The binder covers a patch of a mycobacterial FeoA-like domain protein where a strand, neighbouring loops and one face of a helix meet. This surface offers small nonpolar side chains, prolines and exposed backbone, bordered by arginines. The binder is a nanobody, numbered sequentially along its chain. All structures and binding changes described here are computational predictions, not observations.

Target sequence: MADLAPGTGAQIVAFAPAISADVANRLRHLGFRPGIQVTKLRTAPLGDPSVYRLLGYDTCLRKNEAAQIEIADQHDRVLP

Starting nanobody: EVQLVESGGGLVQAGGSLRLSCVASGISISNNAMAWYRQPPGNERDWVATITDTGTFYADSVKGRFTVSRDNAKNTLYLQMNSLEPEDTATYYCWDFDAVIWGQGTLVTVSS

Predicted starting complex, target first:
Amino acid sequence: MADLAPGTGAQIVAFAPAISADVANRLRHLGFRPGIQVTKLRTAPLGDPSVYRLLGYDTCLRKNEAAQIEIADQHDRVLP
Amino acid sequence: EVQLVESGGGLVQAGGSLRLSCVASGISISNNAMAWYRQPPGNERDWVATITDTGTFYADSVKGRFTVSRDNAKNTLYLQMNSLEPEDTATYYCWDFDAVIWGQGTLVTVSS
């Protein structure tokens, strides 16, 4: 998810298998979980953190946190 | 108290089929996001498939061959593996996103 271009979205499919329990719990409590649509809005001027929109609200993630989220490419995703 | 226990692994010939089970205890899985991962010998653990209350997702390497499902009455997650290849040889783990726990793993060996 960290490499998502600003203004684009993706669907979450998994967390990285090496994710720590603390990071996984924090991301889950923020609403990051499989099946959720996320949009990357912008990145801070220094290149980190980035602002993501999900579930009708915005939150910030640092690159090392966002890298733990696996996403489906929009071109590869099968919509319901 | 909260546990995921995988079973159904074993030795199977290439082209064969196998169904893995992951029985949950201490939690209900009925609305949870659940996933299968695998760790090939000497390699890193990789994502295989995910099931949510609204859909399923698959890694490209298993699409069309593997099916993830669950039986809420038995509190059990399944992975149906068809058209198995030697590259599918790995220890298979189940994962509960909401409980943030791993199972112990079950070994699948696919012989050529």

Each variant is built on the best design so far, the reference, and compared with it. Residues belong to the binder unless identified as the target's.

## Variant 1

Phe57Val alters a CDR2 ring lying against target Gln11, Val13 and Gly35, and Phe97Leu a CDR3 ring against target Phe15 and Pro34. Modelled with the target, the variant appears a far weaker binder. No reliable pose emerges; the smaller side chains may leave either site underfilled.

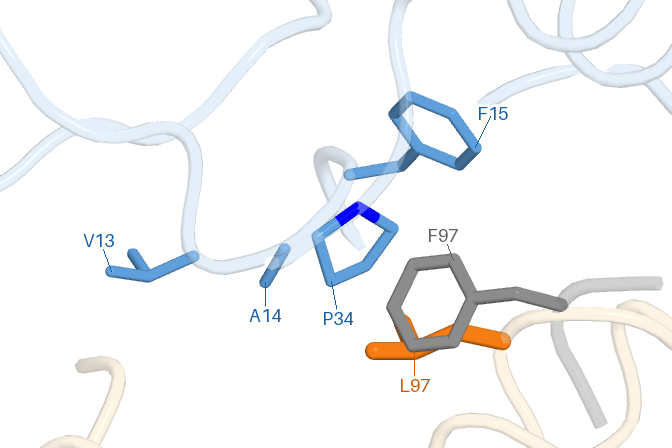
Phe97Leu, with the old side chain gray, the new one orange, and target Val13, Ala14, Phe15 and Pro34 blue. Here and below, any dashes link polar atoms that lie close in one sampled model; the text goes by what most predictions agree on, which may be fewer bonds.

## Variant 2

Phe57Ile and Phe97Ile replace the same rings, while Val100Gln changes a contact with target Ala21. The predicted outcome for engagement is a large loss. The binder cannot be placed with confidence, and branched isoleucine may substitute poorly for a flat ring.

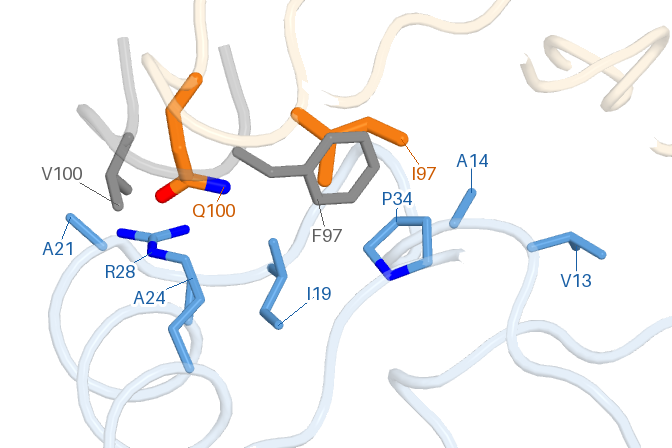
Phe97Ile and Val100Gln with target Val13, Ala21, Arg28 and Pro34.

## Variant 3

Phe57Asn accompanies Thr52Ile, beside target Pro34, and Asp98Tyr. Asp98 forms a salt bridge with target Arg33 and hydrogen-bonds through its backbone to target Arg28. The computed consequence for complex formation is a steep decline. The pose is uncertain, but losing a ring or a charge could contribute.

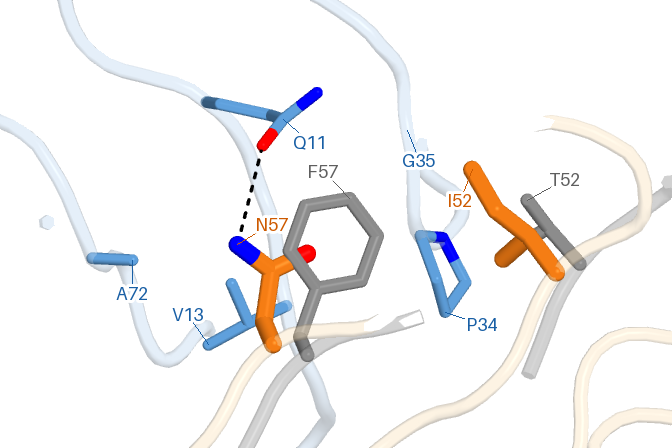
Phe57Asn and Thr52Ile with target Gln11, Val13, Pro34 and Gly35.

## Variant 4

Phe57Tyr adds a hydroxyl to the ring over target Val13, and Phe97Pro replaces the ring beside target Phe15. The predicted effect on binding is strongly unfavorable. There is no dependable structure, although proline could plausibly distort CDR3.

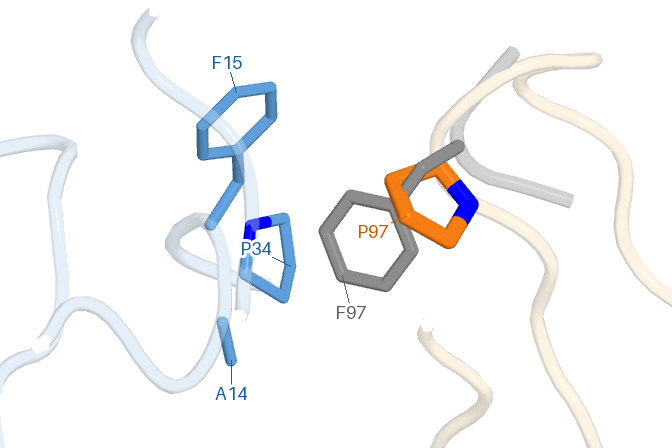
Phe97Pro with target Ala14, Phe15 and Pro34.

## Variant 5

Ala33Asp changes a CDR1 residue resting on target Pro34, and Thr56Ala one without a stable contact. The pair is predicted to strengthen binding and becomes part of the reference. Asp33 keeps the proline contact and adds a salt bridge to target Arg33. Since Ala56 still lacks a steady partner, charge pairing is the likelier cause, though neither mutation is tested alone.

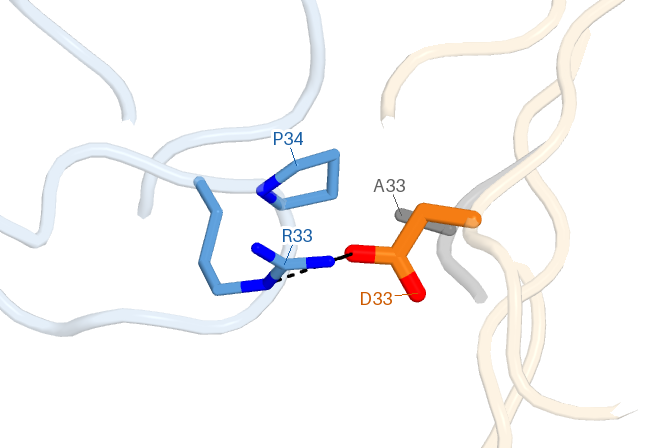
Ala33Asp with target Arg33 and Pro34.

## Variant 6

Asp98Glu lengthens the acid paired with target Arg33, and Val100Asn puts an amide where valine meets target Ala21. In the modelled complex, this seems a weaker binder. Glu98 loses the bridge and only grazes target Arg28, while Asn100 scarcely reaches target Ala21. Both charge placement and nonpolar packing may suffer.

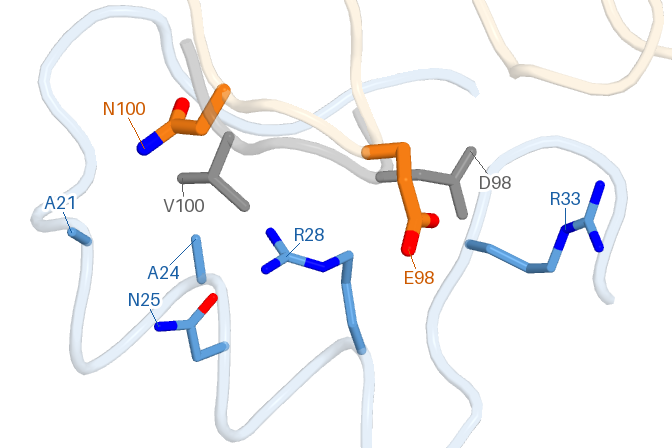
Val100Asn and Asp98Glu with target Ala21, Arg28 and Arg33.

## Variant 7

Thr52Ile, Asp98Ala and Val100Ser alter residues contacting target Pro34, Arg33 and Ala21, respectively. The expected result is a loss of engagement. Ile52 and Ser100 retain their partners, and the backbones of Ala98 and Phe97 hydrogen-bond to target Arg28. Those bonds may not compensate for the missing salt bridge.

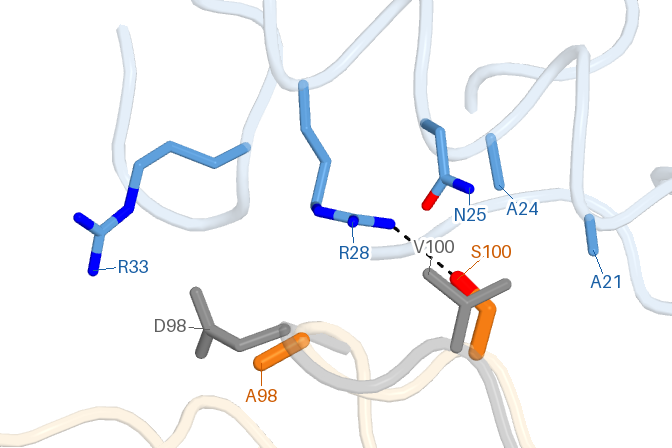
Val100Ser and Asp98Ala with target Ala21, Arg28 and Arg33.

## Variant 8

Asp33Phe, Thr52Ala and Phe97Tyr all change neighbours of target Pro34. Asp33 also pairs with target Arg33, and Phe97 here touches target Phe15, Arg28 and Arg33. Complex formation is computed to suffer greatly. No trustworthy pose results, so lost charge pairing and crowding around the proline remain conjectures.

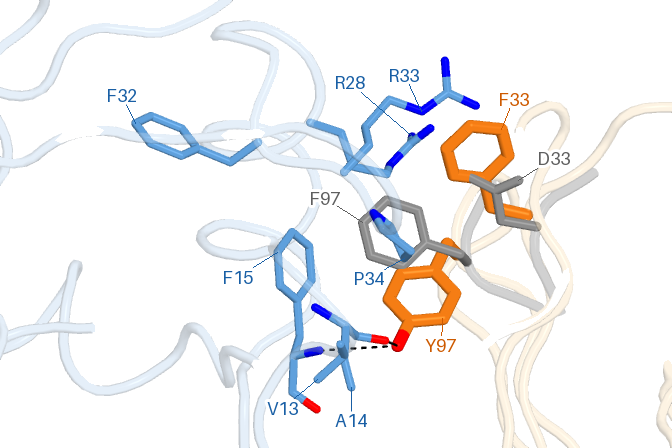
Phe97Tyr and Asp33Phe with target Phe15, Arg28, Arg33 and Pro34.

## Variant 9

Thr50Ile replaces a residue that hydrogen-bonds to the backbone of target Val13 and touches target Pro34; Phe57Gln replaces the ring over that valine. The computational verdict on binding is highly unfavorable. Placement is unresolved, but isoleucine lacks a hydroxyl and glutamine an aromatic face, and either could matter.

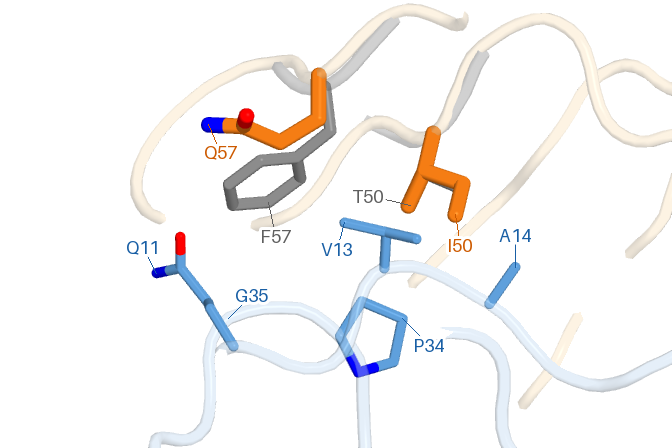
Phe57Gln and Thr50Ile, overlaid on the reference pose, with target Gln11, Val13 and Pro34.

## Variant 10

Asp33Glu and Asp98Glu extend both acids paired with target Arg33, while Phe97Leu replaces the ring among target Phe15, Arg28, Arg33 and Pro34. Together they are predicted to weaken binding sharply. Glu33 keeps its bridge, Glu98 merely rests against target Arg28, and Leu97 retains only target Pro34. Trp95 gains target Ile19, apparently too little to offset these losses.

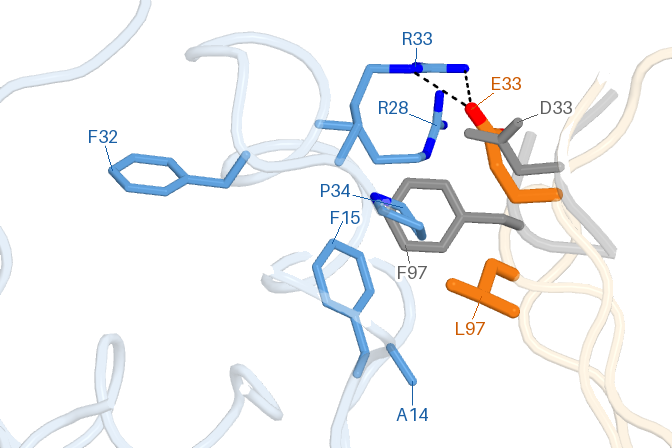
Phe97Leu and Asp33Glu with target Phe15, Arg28, Arg33 and Pro34.

## Variant 11

Asn32His changes a residue with no lasting contact, and Phe57Trp enlarges the ring on target Gln11, Val13 and Gly35. As modelled, the variant appears a stronger binder, and both mutations carry forward. Trp57 preserves that packing, hydrogen-bonds to target Gln11 and reaches target Arg77. His32 remains unengaged, so the broad indole with its hydrogen-bond donor is the more probable contributor.

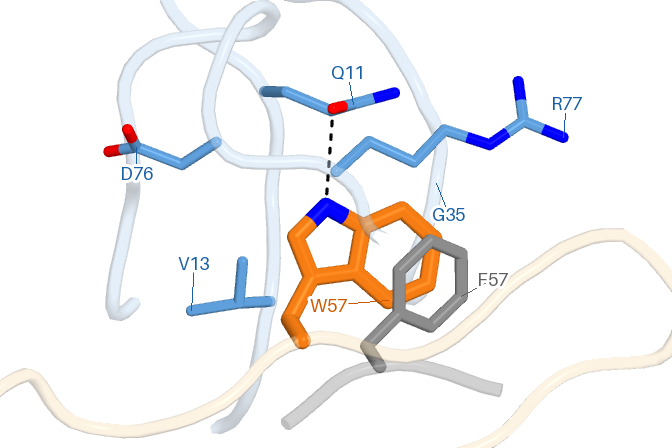
Phe57Trp with target Gln11, Val13, Gly35 and Arg77.

## Variant 12

Phe97Met replaces the ring on target Phe15 and Pro34, and Asp98Tyr the acid bridging to target Arg33. The predicted outcome is a large drop in engagement. Met97 keeps both partners and adds target Ala14, while Tyr98 leans on target Arg28, which Val100 no longer touches. Asp53 now pairs with target Arg33, and Thr50 and Trp95 gain packing against target Val13 and Ile19, respectively. These additions seemingly cannot replace the rigid ring, the polar bonds of Asp98, or both.

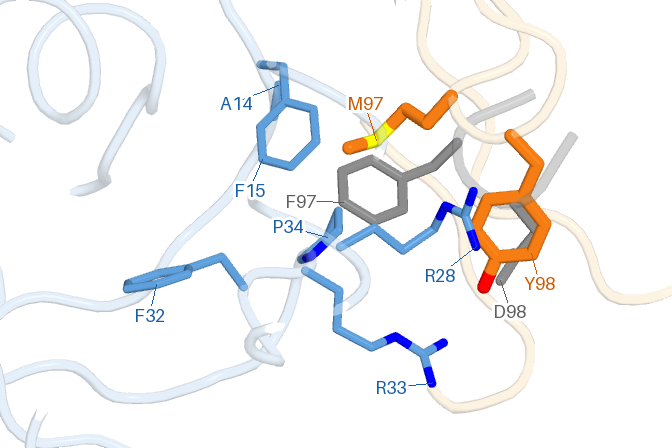
Phe97Met and Asp98Tyr with target Phe15, Arg28, Arg33 and Pro34.

## Variant 13

Thr52Val alters a contact with target Pro34, Thr54Arg a residue whose backbone bonds to target Arg77, and Trp57Lys the indole spanning target Gln11, Val13, Gly35 and Arg77. The modelled consequence for complex formation is a loss. Val52 keeps its contact, but Arg54 disengages. Lys57 bonds to target Gln11, touches target Val13 and pairs with target Asp73, yet its narrower packing may cost more than the bridge provides.

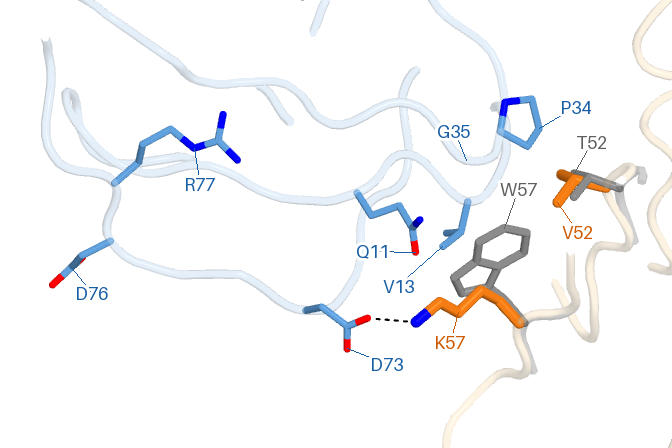
Trp57Lys and Thr52Val with target Gln11, Val13, Pro34 and Asp73.

## Variant 14

Phe97Trp enlarges the ring on target Phe15 and Pro34, and Asp98Glu extends the residue bonded to target Arg28 and Arg33. For predicted binding, the call is very unfavorable. Trp97 adds packing with target Ala14, Arg28 and Arg33 and a hydrogen bond to the backbone of target Phe32. Glu98 keeps the salt bridge but loses its backbone bond. These contacts do not explain so large a decline.

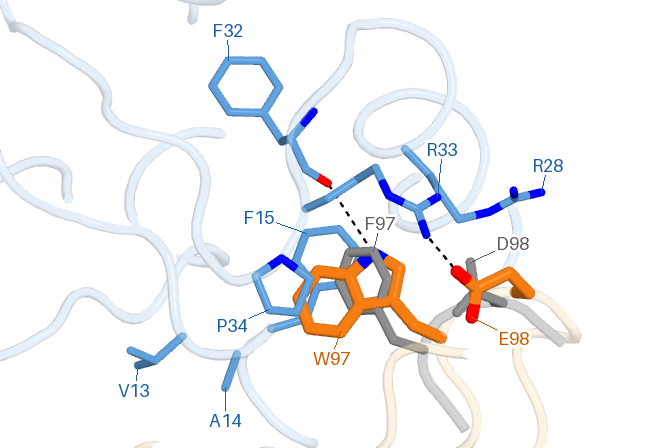
Phe97Trp and Asp98Glu with target Phe15, Arg28, Phe32 and Arg33.

## Variant 15

Thr54Asp changes the residue bonded to target Arg77, Gly55Trp a glycine skimming the target's C-terminal tail, and Val100Ile a contact with target Ala21 and Arg28. Binding is predicted to strengthen, and all three enter the reference.

Trp55 lies against target Arg77, Val78 and Leu79, whereas Asp54 only brushes the tail. Ile100 meets target Ala21 and Ala24, Ile51 gains target Pro80, and Trp57 gains target Pro34, although Asp98 loses its backbone bond to target Arg28. Wider nonpolar burial probably helps, but the contributions cannot be separated.

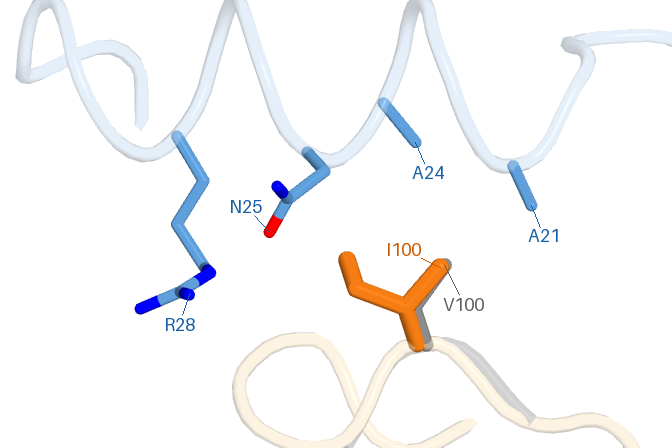
Val100Ile with target Ala21, Ala24, Asn25 and Arg28.

## Variant 16

Thr52Val removes a hydroxyl beside target Pro34, and Asp98Glu extends an acid now only grazing target Arg28. The modelled variant seems a much weaker binder. Val52 retains its contact and Glu98 bridges to target Arg28 and Arg33, while Trp57 loses target Pro34. The contacts leave the size of the loss unexplained.

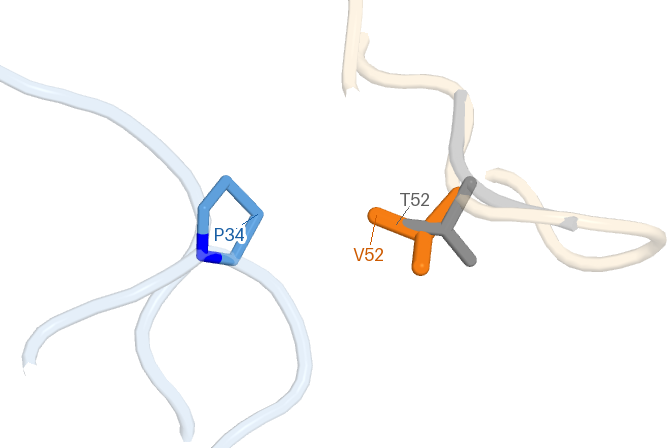
Thr52Val with target Pro34.

## Variant 17

Asp53Glu lengthens a residue at the edge of target Pro80, and Tyr58Gly removes a ring resting on target Val78. The computed outcome is reduced engagement. Glu53 stays marginal, Gly58 has no stable partner, and Asp60 now lies near target Asp76. Lost packing and repulsion between these acids are plausible causes.

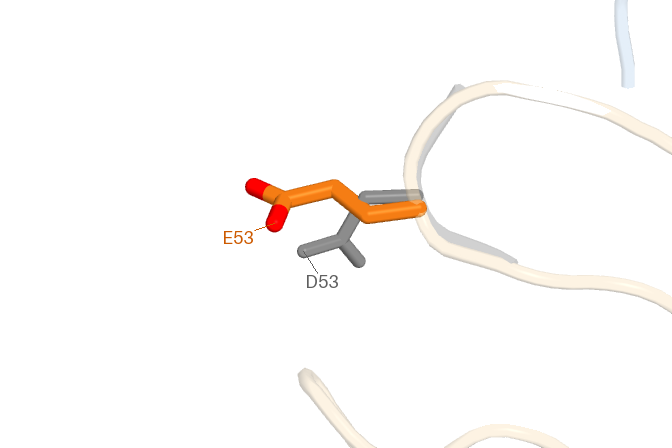
Asp53Glu, with no target residue near enough to be drawn.

## The resulting interface

Variant 15 is the best design overall and is predicted to bind far better than the start. It carries Asn32His, Ala33Asp, Thr54Asp, Gly55Trp, Thr56Ala, Phe57Trp and Val100Ile.

Final nanobody: EVQLVESGGGLVQAGGSLRLSCVASGISISNHDMAWYRQPPGNERDWVATITDDWAWYADSVKGRFTVSRDNAKNTLYLQMNSLEPEDTATYYCWDFDAIIWGQGTLVTVSS

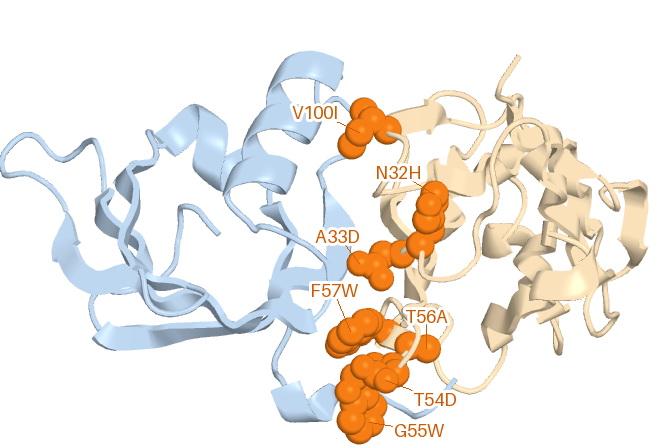
The final complex, with the target pale blue, the binder pale orange and side chains that differ from the start as orange spheres.

The predictions favor a binder that surrounds target Pro34, with phenylalanine at 97, threonines at 50 and 52, and an aspartate at 33 paired with target Arg33. They favor tryptophan at 57 over target Gln11 and Val13, and a nonpolar residue such as isoleucine at 100 against the target helix. Ile51, Trp55 and Tyr58 cover the target's tail, aided by a backbone hydrogen bond between Ala56 and target Val78. In the framework, left unvaried here, Tyr37, Arg45 and Trp102 meet target Pro17, Trp47 covers target Val13 and Ala14, and Lys63 pairs with target Asp76.

The predictions argue against nonaromatic residues at 57, polar residues at 100, and replacing Thr52, Phe97 or Asp98, even conservatively. Every variant containing such a change fares worse, although always alongside other mutations. Extra contacts alone do not ensure a gain: the favored designs preserve the central residues while adding an acid beside target Arg33 and broad aromatic surfaces toward the tail.